Our target was a thiol-disulfide isomerase, or thioredoxin, from Bacillaceae. The site combined exposed loops with an adjoining helix, and the binder was a nanobody of 116 residues.

Here is the target: MELKKVTLEEAKEGIEQKRLYFLYLYGTNCSVCHALLPQVEDVLKDFPQITREKLNVHEIPEAAGAFSVFTIPVLLLYVNGKESIREARFVNIESFRSSLNRIVTLLD

And here is the starting nanobody: QLQLVESGGGLVQAGGSLRLSCTASGSIYSGGWFRQGPGKEREFVAYIFGDDPSAYYADSVKGRFTISRDNAKNTLYLQMNSLKSEDTAVYYCAAVSPGSRGEIVWGKGTRVTVSS

Here is the predicted structure of the unmutated complex.
């Protein structure tokens, strides 16, 4: 279950159009980002209602300003266009899972 | 807590050069430069991610600006060449300290005005 790689415009569209939108911000030479990604993908298996995409900030440095991304990795969840989860750099994957559960439960 | 002080801003003629400095109170993991022009939102200029020592630049400054760092002095630099009127802005240093979860610290900014 791989995340689709998107442009900055595609990410902005996803944020605007999807009820639940997840964005993974990473970089080409970021070994921590590549090691964490499978764990993020495993968590998201339990949340099929969440649209999930990824954006490479080394390829699109303007995203640093657009999403306030100054270290990587960063995990963002948008709910109805509003940023509701932000986990950065030293990501605790079980804390991320718990936050997703809380938000999804509140929307049901 | 990390503190950042920018210097080197000023008035310069188009085509000229300026070098900005950002001195930190401690070590820098990741850091870079952002700018805010009149009536505009703050935009990315140049950055060094701590996990990758390569420098990254906004398209509008590639080939004209160079970011560098001196770790012994806890200092970031921005060399700005071939300046244009659209480069007029307040330039902000931003950095993340080693060990932080990604909390950004911002400087107060230094003004660059490019006259024709």
């Amino acid at each position: 279950m791989e995340l689709k790689k998107v442009t900055l415009e595609e990410a902005k569209e996803g944020i605007e159009q999807k009820r639940l939108y997840f964005l993974y911000l990473y970089g080409t030479n970021c070994s921590v980002c590549h090691a964490l990604l499978p764990q993020v993908e495993d968590v998201l298996k339990d949340f099929p209602q969440i649209t999930r995409e990824k954006l490479n900030v080394h390829e699109i440095p303007e995203a640093a300003g657009a999403f306030s991304v100054f270290t990587i990795p960063v995990l963002l969840l948008y709910v109805n266009g509003k940023e509701s989860i932000r986990e950065a750099r030293f990501v605790n994957i079980e804390s991320f899972r718990s936050s997703l559960n809380r938000i999804v439960t509140l929307l049901d | 807590q990390l503190q950042l002080v920018e210097s080197g801003g000023g008035l310069v003629q188009a085509g000229g050069s300026l070098r900005l400095s950002c001195t930190a109170s401690g070590s820098i993991y990741s850091g870079g430069w952002f700018r805010q022009g009149p009536g505009k939102e703050r935009e990315f200029v140049a950055y060094i991610f701590g996990d990758d020592p390569s420098a990254y630049y906004a398209d509008s400054v590639k080939g004209r600006f160079t970011i560098s760092r001196d770790n012994a002095k806890n200092t970031l630099y921005l060399q700005m060449n071939s300046l244009k009127s659209e480069d007029t802005a307040v330039y902000y240093c931003a950095a993340v300290s080693p060990g932080s979860r990604g909390e950004i610290v911002w400087g107060k900014g230094t003004r660059v005005t490019v006259s024709s």

Numbering runs sequentially along each chain, without an antibody scheme. The structures and binding changes alike came from computation, and none was measured.

At the outset, several binder side chains surrounded the target's Phe70, while others reached its His58 and Arg89.

## Design 1: Y29Q

We began with Y29Q, replacing a binder tyrosine that lay against the target's Arg89. This binder was predicted to underperform the starting design. It had no reliable pose, though glutamine may have been a poor substitute for a flat ring beside arginine.

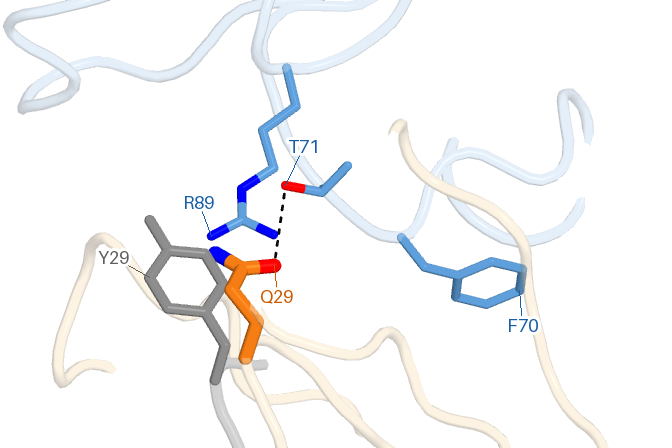
Y29Q is shown with the old side chain gray, the new one orange, and target Phe70, Thr71 and Arg89 blue. Each close-up shows one of several predicted models, with close polar atoms joined by dashes; the text counts only contacts that most of the models share.

## Design 2: F49V

The binder's Phe49 nestled among target Val57, His58, Phe70 and Ile72. F49V was computed to reduce affinity sharply. No dependable pose emerged, but valine was probably too short to span that surface.

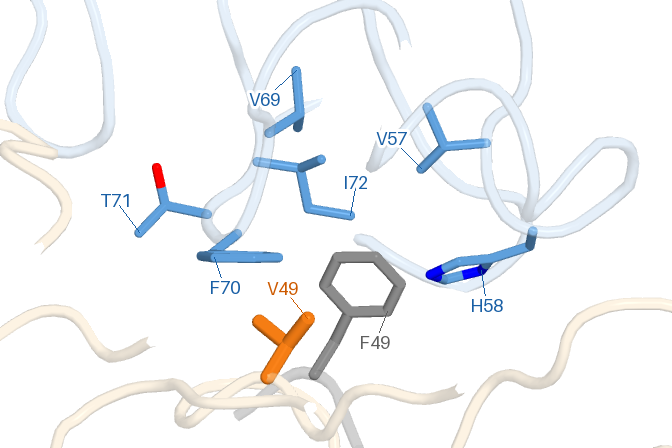
F49V appears among target Val57, His58, Phe70 and Ile72.

## Design 3: R101K

Consider R101K, at a binder arginine that formed a salt bridge with the target's Glu87. It tended to leave predicted binding alone and was not kept. Lysine gave up the bridge and leaned on target Phe90, suggesting that the charge pair was replaceable.

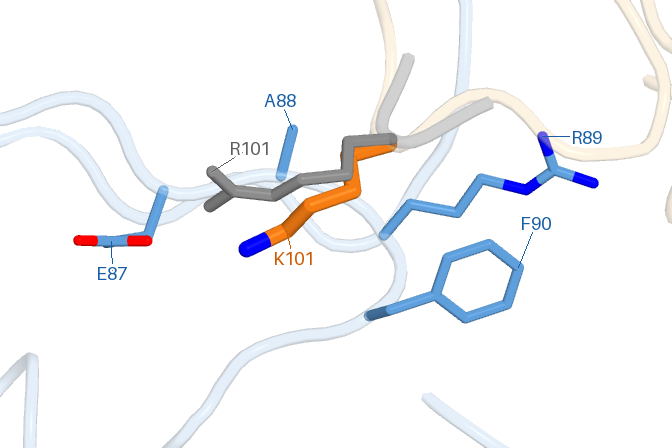
R101K is drawn beside target Glu87 and Phe90.

## Design 4: D51N and S100Y

D51N changed a binder residue touching target Ile72, and S100Y changed one with a backbone hydrogen bond to target Arg89. In the prediction, this binder fell far short of the starting design. Its placement was uncertain, and this design alone could not separate the two swaps.

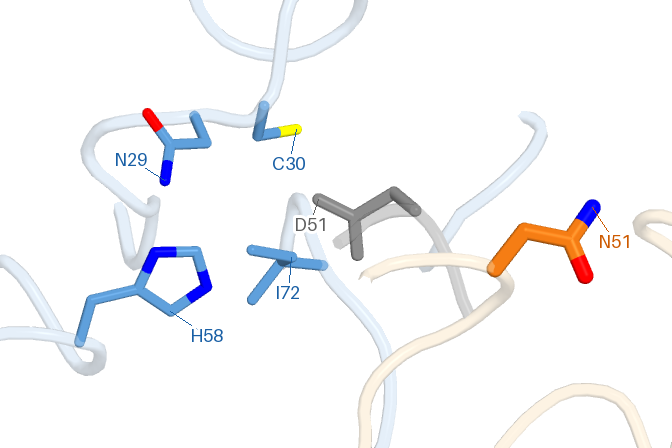
D51N is laid onto the earlier pose, near target Asn29 and Ile72.

## Design 5: S100L

S100L put leucine in place of that same serine, whose backbone bonded to target Arg89. The modelled change was affinity-reducing. Without a trustworthy pose, crowding by the larger side chain was only a guess.

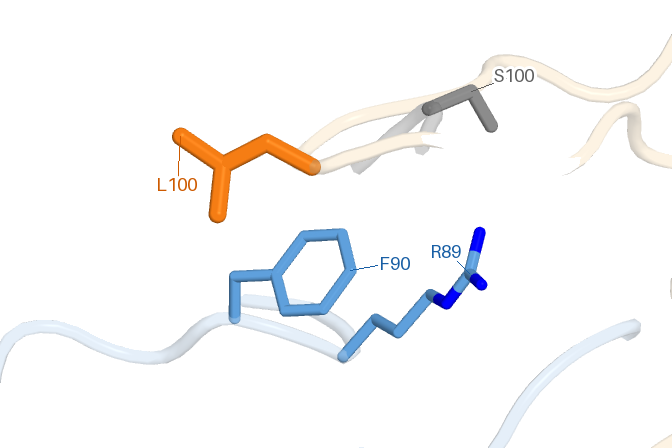
S100L is overlaid on the earlier pose, beside target Arg89 and Phe90.

## Design 6: Y29K

Now take Y29K, again at the tyrosine resting on target Arg89. It worsened predicted binding greatly. The complex could not be placed with confidence, but a positive charge near arginine plausibly added repulsion to the loss of the ring.

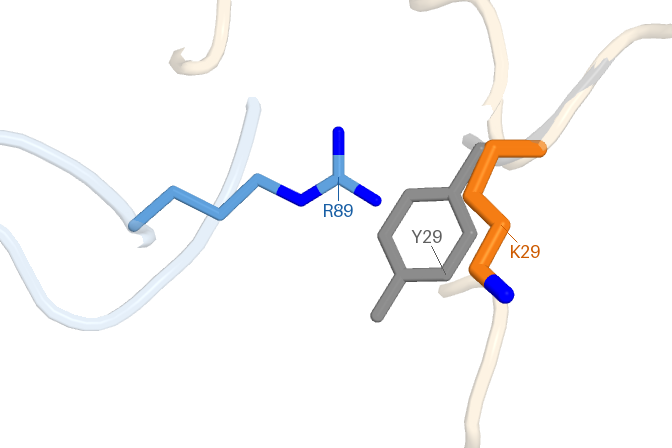
Y29K is placed on the earlier pose, next to target Arg89.

## Design 7: I104T

The binder's Ile104 touched target Phe70. With I104T, the binder was predicted to roughly match the starting design, which we retained. The smaller, more polar threonine still met that ring, so isoleucine seemed dispensable.

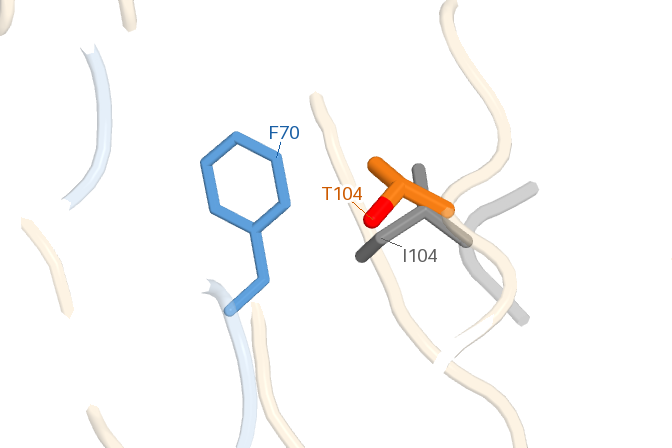
I104T is shown with target Phe70.

## Design 8: Y29D and D52H

Y29D replaced the ring against target Arg89, while D52H replaced an aspartate that hydrogen-bonded to target Asn29 and touched target His58. Together they lowered computed affinity. The pose was unresolved and neither swap could be singled out, but offering arginine an opposite charge was evidently insufficient in this pairing.

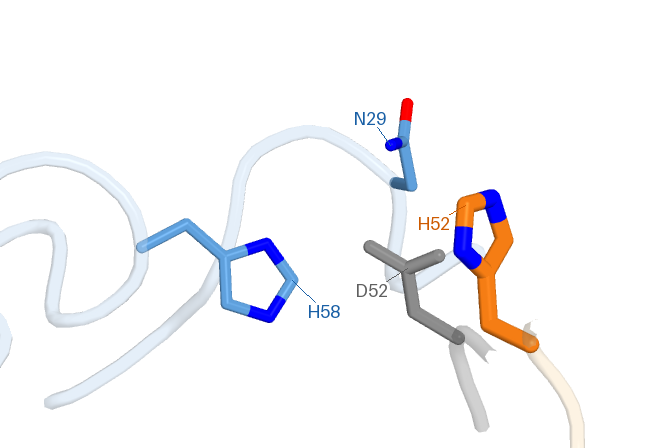
D52H is superimposed on the earlier pose, with target Asn29 and His58.

## Design 9: G102N

Consider G102N, at a binder glycine that only grazed target Thr71. It improved predicted binding, and we carried it forward as the best design so far.

Asn102 hydrogen-bonded to the target backbone at Ser68, Phe70 and Thr71, bonded to the Thr71 side chain too, and rested against target Phe70 and Ala88. An amide can both donate and accept hydrogen bonds, which probably suited this exposed loop. Next door, binder Arg101 lost its salt bridge but gained a backbone hydrogen bond to target Thr71 and contact with target Ala88.

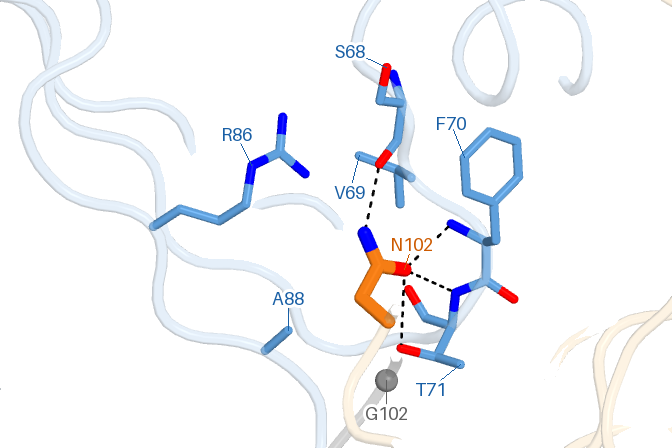
G102N appears with target Ser68, Phe70, Thr71 and Ala88.

## Design 10: Y29F and G99N

Binder Tyr29 now lay against target Thr71 and Arg89, while binder Gly99 brushed target Arg89 and Phe90. The binder with Y29F and G99N was predicted to underperform the best design so far. Both new residues kept the old contacts, which left the decline unexplained.

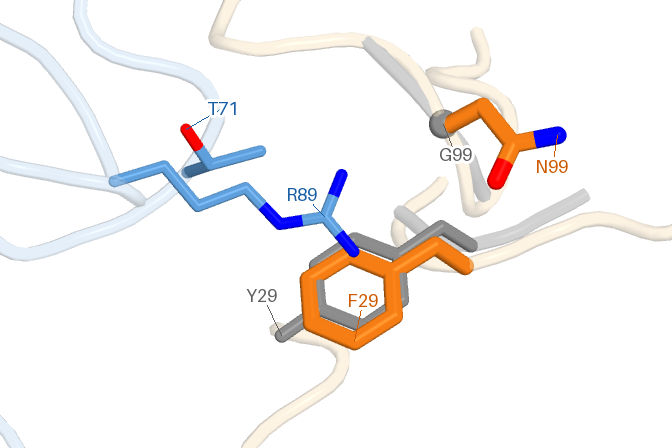
Y29F and G99N are drawn with target Thr71 and Arg89.

## Design 11: S100Y

Here S100Y came alone, at the serine whose backbone bonded to target Arg89. It was a strongly affinity-reducing change in the model. No credible pose resulted, though bulk was again a reasonable suspect. This swap could have accounted for the earlier loss alongside D51N.

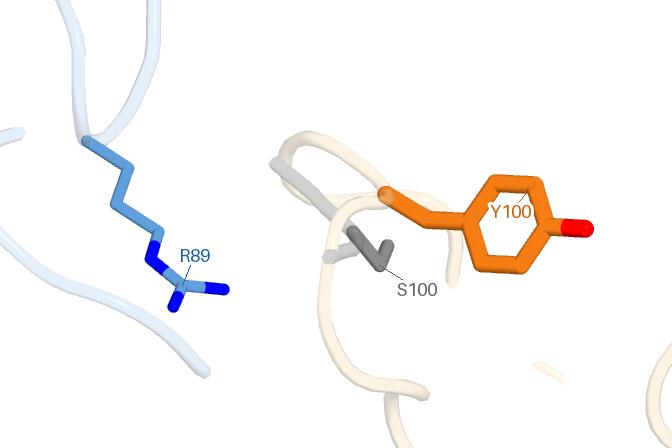
S100Y is shown near target Arg89.

## Design 12: I104P

Take I104P, another swap of the isoleucine on target Phe70. It left predicted binding about level and was set aside. Proline preserved the contact, and binder Trp106 joined it on the same ring, reinforcing the impression of a tolerant position.

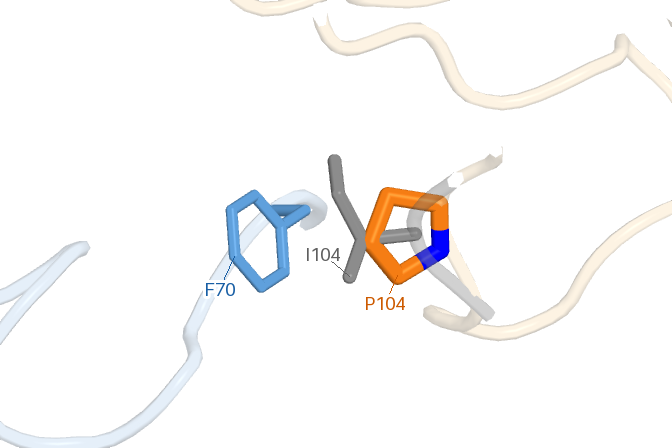
I104P appears beside target Phe70.

## Design 13: S100R

S100R brought a long, charged side chain to the serine that bonded through its backbone to target Arg89. This binder was expected to trail the best design so far by a wide margin.

Arg100 lay against target Phe90, but the backbone bonds from binder positions 98 and 100 to target Arg89 disappeared, with binder Gly99 forming one instead. Binder Arg101 also lost its hold on target Thr71 and Ala88. The large side chain seemed to have displaced the loop.

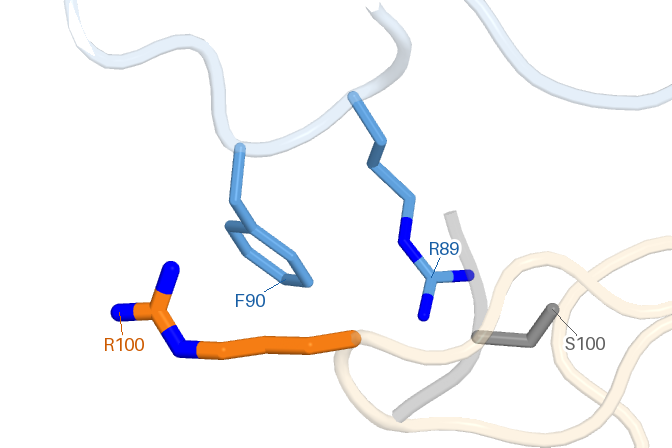
S100R is shown by target Arg89 and Phe90, with the old binder laid onto the new pose.

## Design 14: D51N and P98H

D51N revisited the aspartate on target Ile72, and P98H replaced a proline whose backbone bonded to target Arg89. The pair reduced modelled affinity. Asn51 kept its contact, whereas His98 only skimmed the arginine, and binder Arg101 left target Ala88. Proline may have helped shape the loop, although neither swap was tested alone.

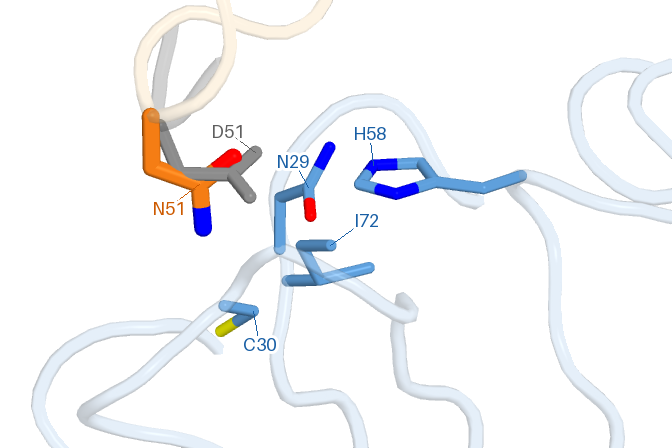
D51N is drawn with target Asn29, Cys30, His58 and Ile72.

## Design 15: F49Y

Consider F49Y, which added a hydroxyl to the binder ring then touching target Val57, His58 and Phe70. Predicted binding improved, and this swap joined G102N in the best design so far.

Tyr49 retained those contacts, reached target Thr71 and Ile72, and hydrogen-bonded to the backbone of target Val69. The likely advantage was a polar anchor gained without sacrificing aromatic packing.

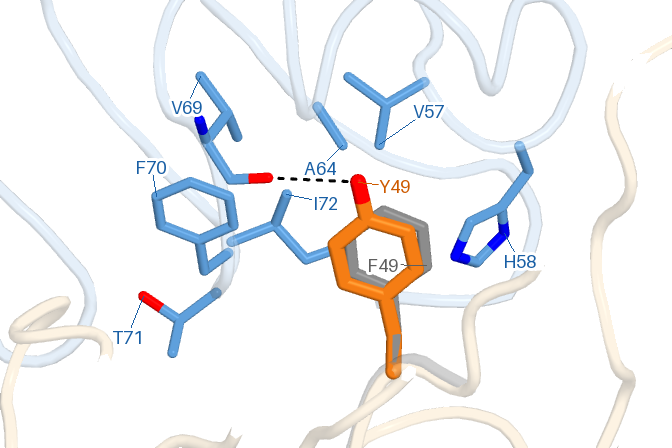
F49Y appears among target Val57, His58, Val69, Phe70, Thr71 and Ile72.

## Design 16: S100A and I104A

S100A and I104A trimmed the serine bonded to target Arg89 and the isoleucine against target Phe70. This binder was predicted to outbind the best design so far, and both swaps were kept.

Ala100 preserved the backbone bond, Ala104 still touched the target's ring, and binder Trp106 settled against it too. Smaller side chains may have allowed a closer fit, but neither swap could take the credit alone. The tryptophan contact had also appeared with I104P, without a predicted gain.

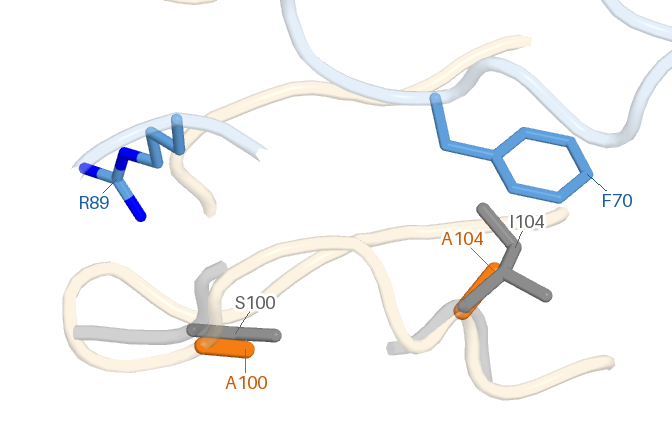
S100A and I104A are shown with target Phe70 and Arg89.

## Design 17: Y49F

Y49F removed the hydroxyl from the binder tyrosine that bonded to the backbone of target Val69. The reversal was computed to reduce affinity, so tyrosine stayed. Phenylalanine still met target Val57, His58 and Phe70, but lost the hydrogen bond and the contacts with target Thr71 and Ile72, supporting the hydroxyl's importance.

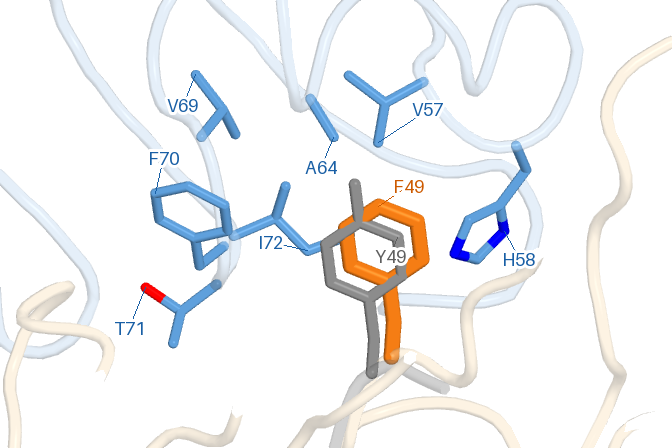
Y49F is drawn among target Val57, His58, Val69, Phe70, Thr71 and Ile72.

## What the predictions favored

The best design overall carried F49Y, S100A, G102N and I104A. It was predicted to bind far better than the start, with moderate confidence in its modelled interface.

Here is its sequence: QLQLVESGGGLVQAGGSLRLSCTASGSIYSGGWFRQGPGKEREFVAYIYGDDPSAYYADSVKGRFTISRDNAKNTLYLQMNSLKSEDTAVYYCAAVSPGARNEAVWGKGTRVTVSS

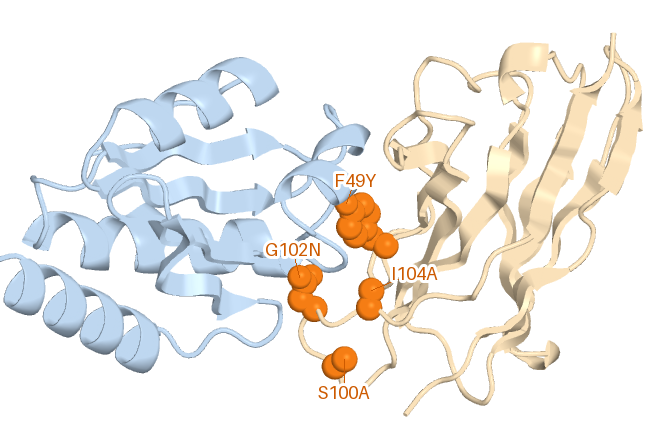
The whole final complex shows the target in pale blue and the binder in pale orange, with side chains changed from the start as orange spheres.

The predictions favored a binder that surrounded the target's Phe70 and hydrogen-bonded to the backbone of its loop. Binder Phe34, Tyr47, Val96 and Trp106 supplied packing, while the clearest gains came from tyrosine at position 49 and asparagine at 102. Binder Asp52 and Tyr56 bonded to target His58, although their separate contributions were untested.

Beside target Arg89, the model preferred tyrosine at binder position 29, a small residue such as alanine or serine at 100 and, more tentatively, proline at 98. Position 104 accepted varied side chains, and 101 tolerated lysine. The changes to avoid, for their large predicted losses, were shrinking binder position 49 to valine, placing lysine at 29, and putting a bulky side chain such as tyrosine or arginine at 100.